Minibinder variants against a 4-fold beta flower domain-containing protein

The site on this target, a 4-fold beta flower domain-containing protein from unclassified Chloroflexota, posed a problem of mixed chemistry. Its strands and proline-rich loops set nonpolar surface beside polar and charged groups, which are costly to bury without a partner.

Target sequence: MSLHPIYSTRGEHVAFFAKGYLFSRNGEWIGFVDAQTAQLFAMNGEHVGYLSRDGRLLRKRSMDDRVPRRAPPPLPPRPDLPSNVPLPPMYSELGFETVDIMDEMPELLPTADSDDLRPDMD

Starting minibinder, 82 residues: DLDIFIFKPSEYGDDKDALYGFLITFDPDDNTDVSMLATINKKGKITGTIGTSKGSRTISKDDEKILKRIFKKKFKEYKAEQ

Predicted structure:
């Protein structure tokens, strides 16, 4: 399965993307994107933001709760990670209203092994 | 091998002229040598960037010709899934 590298606005490689699935740099499933709307969801199906046209994972500071939960897709196979990824592009600055999720709110896309994924665990 | 993901840009996004965006990767196994991110507008113009180990660059006219062929081939599959 070919992986497209995802970079943050600061220019860090923060994730991989393939066939609608979003993976951490370590290949753990962390979210999914609906191709018809570009909306980005965490593994539990909560809406967290969108995939921008330049490949960033963005959201608005004033989150619109009107995007309903989406049933998560089937568990993806664990991908084979590439040894190297290309250098990031130069991104334009974001306006105040827009947040780069992986730069500022990476906890919105937790892995299954993250303590943040289990809100009943303290 | 070549992988492509076609998507409609978000209504919350910042590019109103793009009809579709697409992500393309080459040589994905142990070494992702090239990745591309591009959009196509109503006039069929493709713009975007190519990422390599030496940096990123803007899509050239030769790149655009290749991407138009790839997009046309894969877009039929995308529409069939609508």
């Amino acid at each position: 399965m070919s992986l497209h590298p995802i970079y943050s606005t600061r220019g860090e490689h923060v994730a991989f993307f393939a066939k609608g699935y979003l993976f951490s740099r370590n290949g753990e499933w962390i979210g999914f994107v609906d191709a018809q709307t570009a909306q980005l969801f965490a593994m539990n199906g909560e809406h967290v933001g969108y995939l921008s046209r330049d490949g960033r994972l963005l959201r608005k500071r004033s989150m619109d709760d009107r995007v309903p939960r989406r049933a998560p897709p089937p568990l993806p196979p664990r991908p084979d990670l590439p040894s190297n990824v290309p250098l990031p592009p130069m991104y334009s600055e974001l306006g105040f209203e827009t947040v780069d999720i992986m730069d500022e709110m990476p906890e919105l896309l937790p892995t299954a092994d993250s303590d943040d994924l289990r809100p009943d665990m303290d | 091998d070549l992988d492509i993901f076609i998507f409609k840009p978000s209504e919350y996004g910042d590019d109103k002229d793009a009809l579709y965006g697409f992500l393309i990767t080459f040589d994905p196994d142990d070494n992702t040598d090239v990745s591309m991110l591009a959009t196509i507008n109503k006039k069929g113009k493709i713009t975007g960037t190519i990422g390599t180990s030496k940096g990123s660059r803007t899509i050239s006219k030769d790149d655009e010709k290749i991407l138009k062929r790839i997009f046309k081939k894969k877009f039929k599959e995308y529409k069939a899934e609508q």

All structures and outcomes here were computed, with no measured affinities behind them. Each variant was made from, and compared with, the best design so far, called the working design.

1. With F5Y and G55D introduced, the binder's predicted affinity held about steady. On strand 1, Y5 lay against target F17, K19, G20 and A35 as F5 had, suggesting room for the hydroxyl. Binder position 55, on strand 5, only grazed target L87 before and after. Neither change was kept.

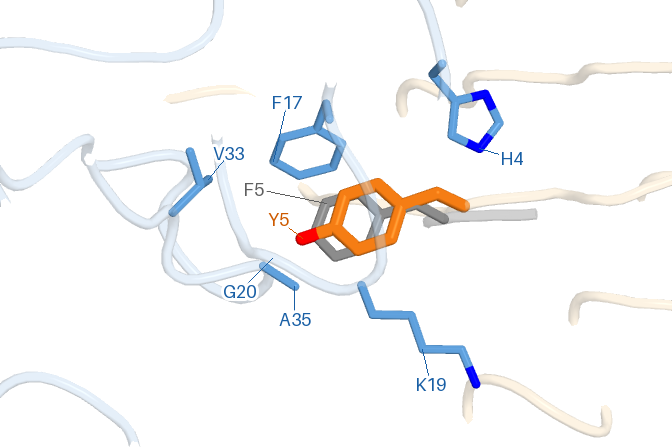
F5Y beside target F17, K19, G20 and A35, with the old side chain gray, the new one orange and target residues blue. In every panel, a dashed line is a polar contact in that particular model; the text goes by what most predictions agree on, which may be fewer bonds.

2. By the model's reckoning, the F7E and D33A variant was a far weaker binder, and it could not be placed reliably. F7, on strand 1, had rested on target A35, L51 and R53, while D33, on strand 3, hardly reached target P86. Putting a charge on that largely nonpolar patch was the likelier cause, though the changes were not separated. Both were dropped.

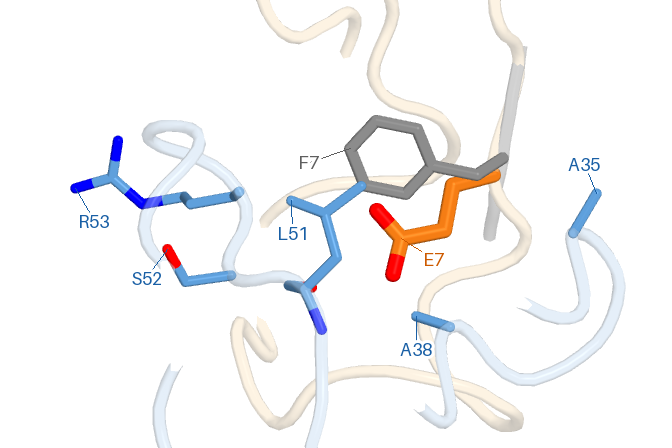
F7E laid onto the earlier design's pose, with target A35, A38, L51, S52 and R53.

3. Following L37N, predicted binding was greatly enhanced. On strand 3, leucine had lain against target D54 and G55. Asparagine stayed against D54 and hydrogen-bonded to target H4, which also gained a bond to the backbone of binder I24. An amide probably suited these polar neighbours better than a hydrocarbon. This became the working design.

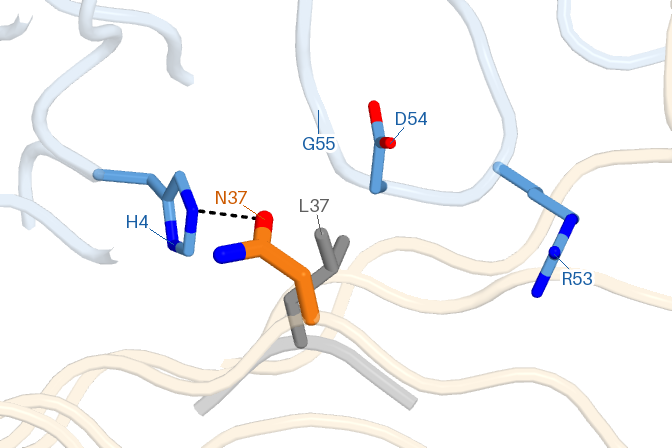
L37N among target H4, R53, D54 and G55.

4. F5A with T25Y severely impaired modelled binding and left no trustworthy pose. F5 had covered the patch around target F17, and T25, on strand 2, had fitted against target S2, L3 and H4, hydrogen-bonding to the last. Removing one ring, crowding in another, or both could have been responsible. The pair was discarded.

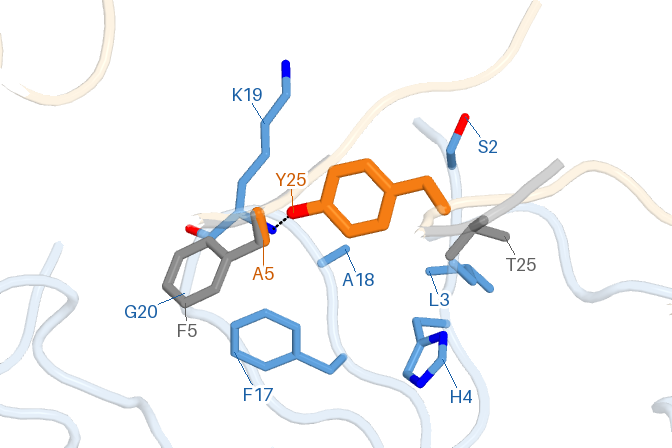
T25Y and F5A with target S2, L3, H4, F17 and K19.

5. With T25F and T39E introduced, computed affinity fell. F25 touched target L3 and H4 but lacked threonine's hydrogen bond, and backbone bonds to target S83 and N84 disappeared. On strand 3, E39 kept threonine's contact with target R53 and added a salt bridge. The bulky ring may have outweighed that pairing, but neither change was tested alone or kept.

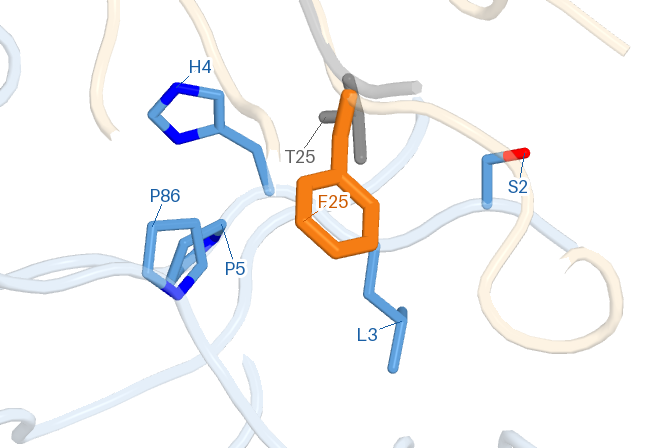
T25F near target S2, L3, H4, P5 and P86.

6. The I24L variant was predicted to bind about as well as the working design. This strand 2 position lost its backbone hydrogen bond to target H4, while binder F5 gained contact with target V33. The bond seemed either dispensable or compensated for. I24 stayed.

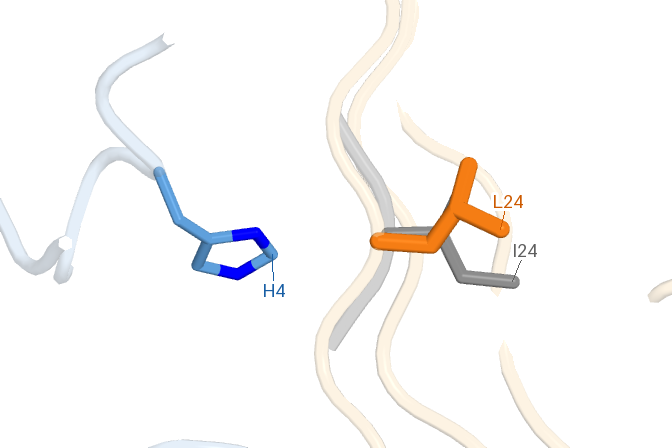
I24L next to target H4.

7. Following P9V and G13D, modelled binding was much stronger. In this binder loop, P9 had only brushed target T37 and A38, and G13 target Y50. Both new side chains met target R53, with D13 forming a salt bridge to it and a hydrogen bond to its backbone. Binder D14 also paired with R53. Surrounding the arginine with acidic and nonpolar groups plausibly helped, though the credit could not be divided. Both changes were carried forward.

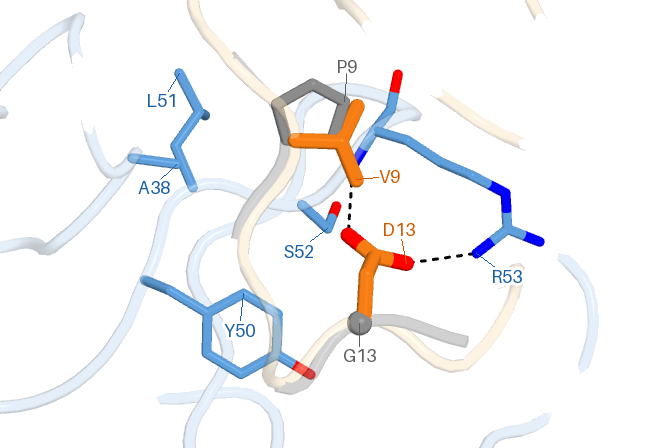
G13D and P9V with target A38, Y50, L51, S52 and R53.

8. G51M hardly moved predicted binding. On strand 4, glycine had skimmed target P86 and L87, whereas methionine leaned on target P89. Hydrogen bonds from binder residues 30 to 32 to target S83 and N84 were lost, perhaps cancelling any benefit. The change was not kept.

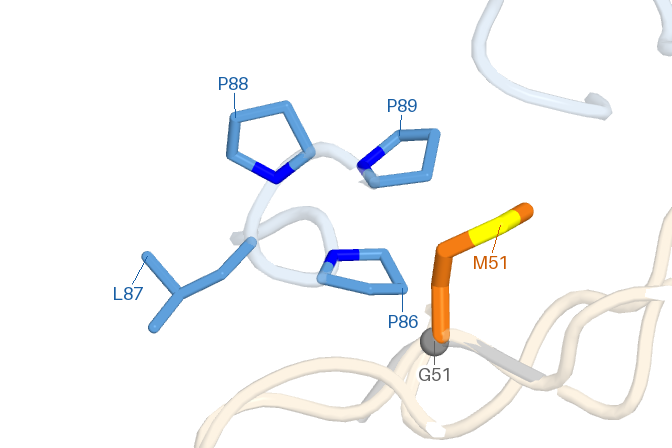
G51M alongside target P86, L87, P88 and P89.

9. With F5M introduced, expected affinity dropped. Methionine reached target F17 and A35 but no longer K19 or G20, and binder D3 lost its hydrogen bonds to target S2. Since tyrosine had been tolerated, a flat ring appeared to cover this patch better than a flexible chain. F5 was retained.

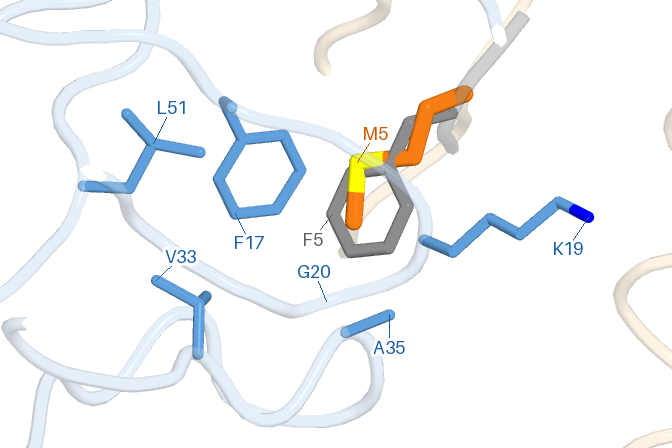
F5M with target F17, K19, G20 and A35.

10. In the model, the D33L variant was about as good a binder as the working design. Where aspartate had scarcely met target P86, leucine nestled against target P5, P82, V85 and P86. Hydrogen bonds from binder D27 to target S2 and binder D30 to target S83 were lost, possibly offsetting the nonpolar contact. D33 stayed.

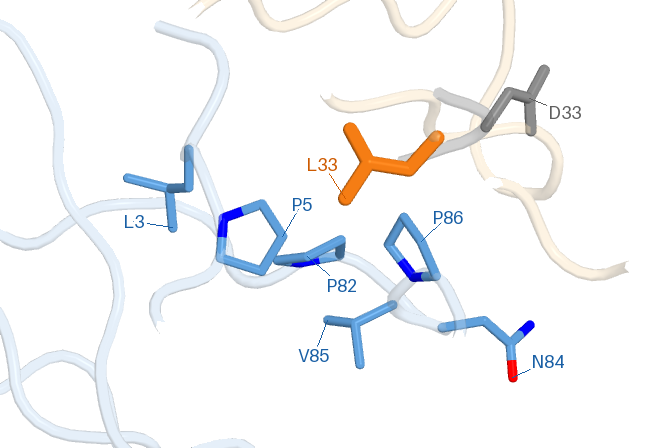
D33L among target P5, P82, V85 and P86.

11. Following A38F, predicted binding was sharply reduced, and no dependable pose emerged. A38, on strand 3, had made only glancing contact with target R53, so lost contacts did not explain the result. The large ring may have disturbed the binder's own fold. It was rejected.

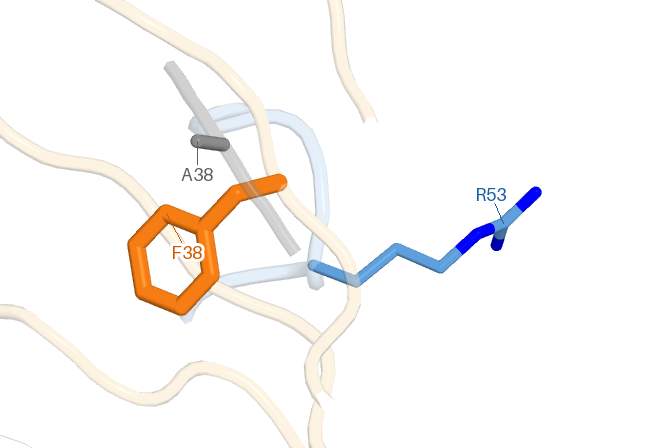
A38F laid onto the earlier design's pose, with target R53.

12. M36I improved computed binding. Both side chains at this strand 3 position only just reached target H4, so the contacts offered no explanation. Beta-branched residues such as isoleucine favor strands, and the change may have steadied the sheet beside binder N37. It joined the working design.

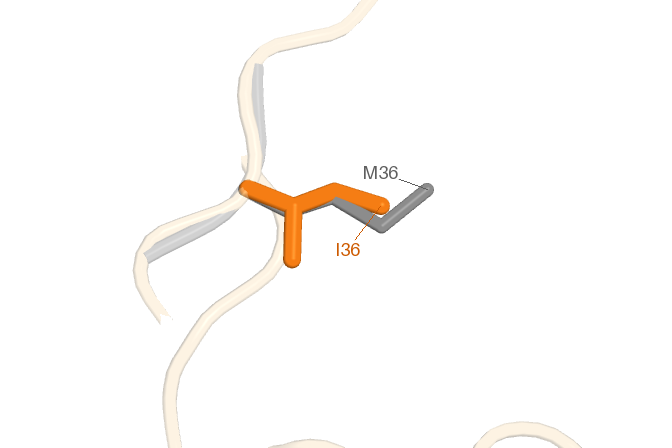
M36I, with no target residue close enough to be drawn.

13. With D33L and T39S introduced, predicted affinity stayed about level. L33 settled against target P82 and P86, while S39 still touched target R53 but lost threonine's hydrogen bond to its backbone. Binder D13 also lost its salt bridge to R53, and binder F5 gained contact with target V33 and L51. Gains and losses may have balanced, and neither change was kept.

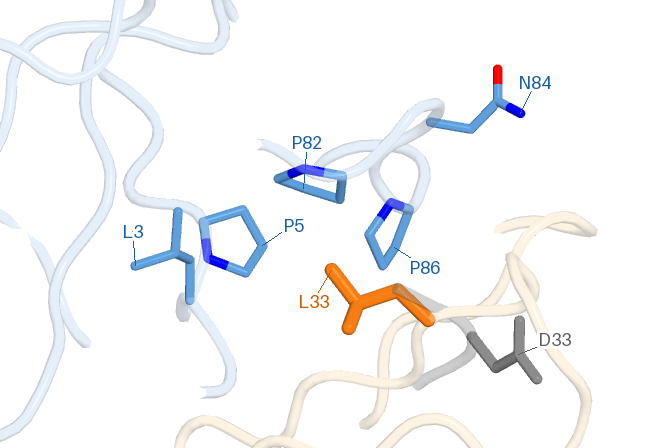
D33L near target L3, P5, P82, N84 and P86.

14. By the model's estimate, the L23S and I24H variant bound far more weakly. On strand 2, L23 had spanned target H4 and F17, but serine reached only H4. H24 lost the backbone bond to H4, as did the side chain bond of binder T25. Because I24L had shed that backbone bond harmlessly, the missing leucine or a poorly accommodated histidine seemed likelier causes. Both changes were dropped.

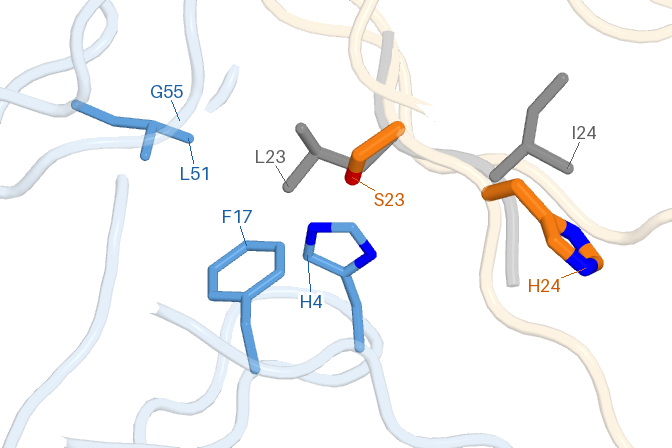
L23S and I24H with target H4, F17, L51 and G55.

15. Following D13L, modelled binding was reduced. Leucine gave up all of aspartate's interactions with target R53 and merely brushed target Q39, while binder F7 lost contact with target A38 and R53. This single change suggested that D13 mattered in its own right, probably by holding the loop against the arginine. D13 was retained.

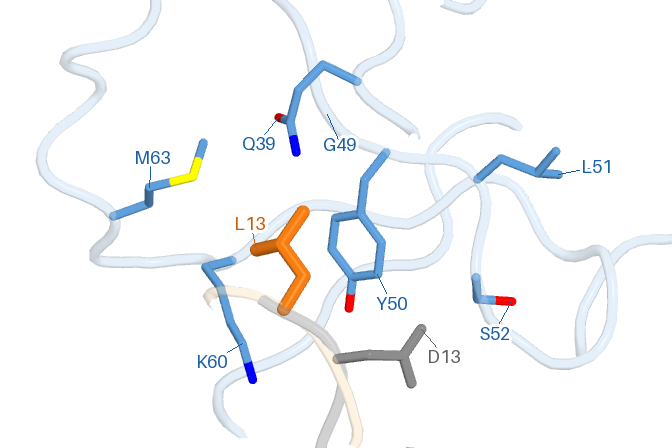
D13L with target Q39, Y50, S52 and K60.

16. T39S alone made little difference to predicted binding. Serine remained against target R53 without the hydrogen bond to its backbone, implying that neither this bond nor threonine's methyl group contributed much. T39 stayed.

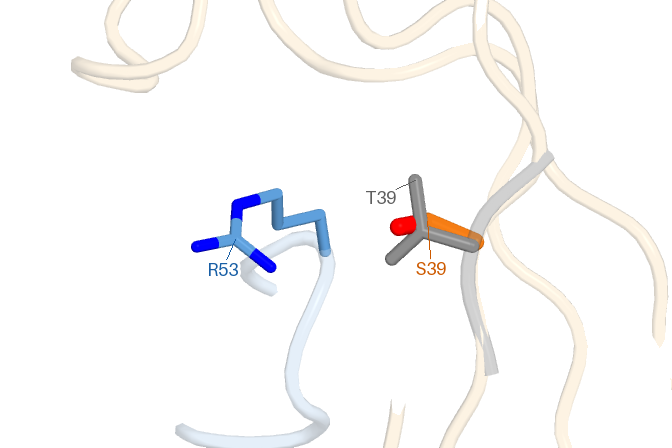
T39S beside target R53.

17. With F7A and D13E introduced, computed affinity declined. F7 had covered target A35, A38, L51, S52 and R53, whereas alanine touched only A35. E13 lay along target Y50, S52 and R53, keeping the bond to the R53 backbone but not the salt bridge. The missing ring was a plausible cause, although the longer acid could have contributed. Neither change was kept.

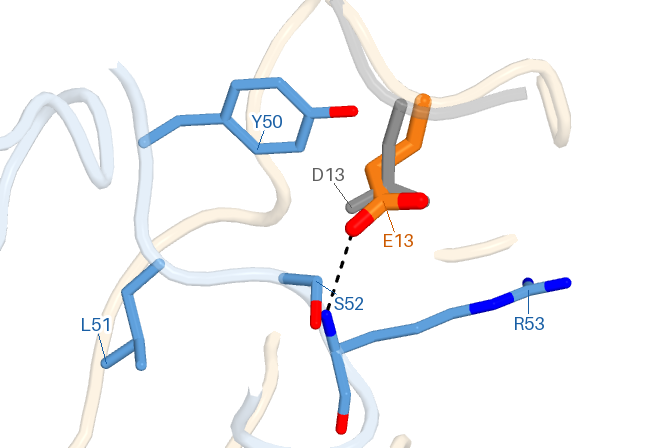
D13E with target Y50, L51, S52 and R53.

The best design overall carried L37N, P9V, G13D and M36I. It was predicted to bind far better than the start, with a confidently modelled interface.

Final sequence: DLDIFIFKVSEYDDDKDALYGFLITFDPDDNTDVSINATINKKGKITGTIGTSKGSRTISKDDEKILKRIFKKKFKEYKAEQ

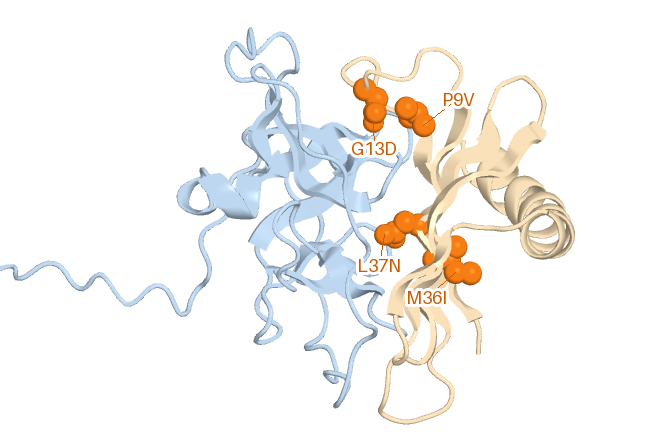
The whole final complex, with the target pale blue, the binder pale orange and side chains that differ from the start as orange spheres.

The predictions favored aromatic rings on binder strand 1: phenylalanine or tyrosine at position 5, over target F17 and A35, and phenylalanine at 7, against target L51 and R53. They also favored leucine at 23 and a small polar threonine at 25, both by target H4, although the evidence for 7, 23 and 25 came only from paired changes. The largest predicted gains came from asparagine at 37, between target H4 and D54, and from aspartate at 13 together with valine at 9, around target R53. Isoleucine was preferred at 36, perhaps for the sake of the fold.

The predictions argued against removing the rings at 5 and 7, placing a charge at 7, using leucine at 13 or 37, or adding large rings at 25 or 38. Extra nonpolar contact from binder positions 33 and 51 to the target's proline-rich loop brought no net predicted gain.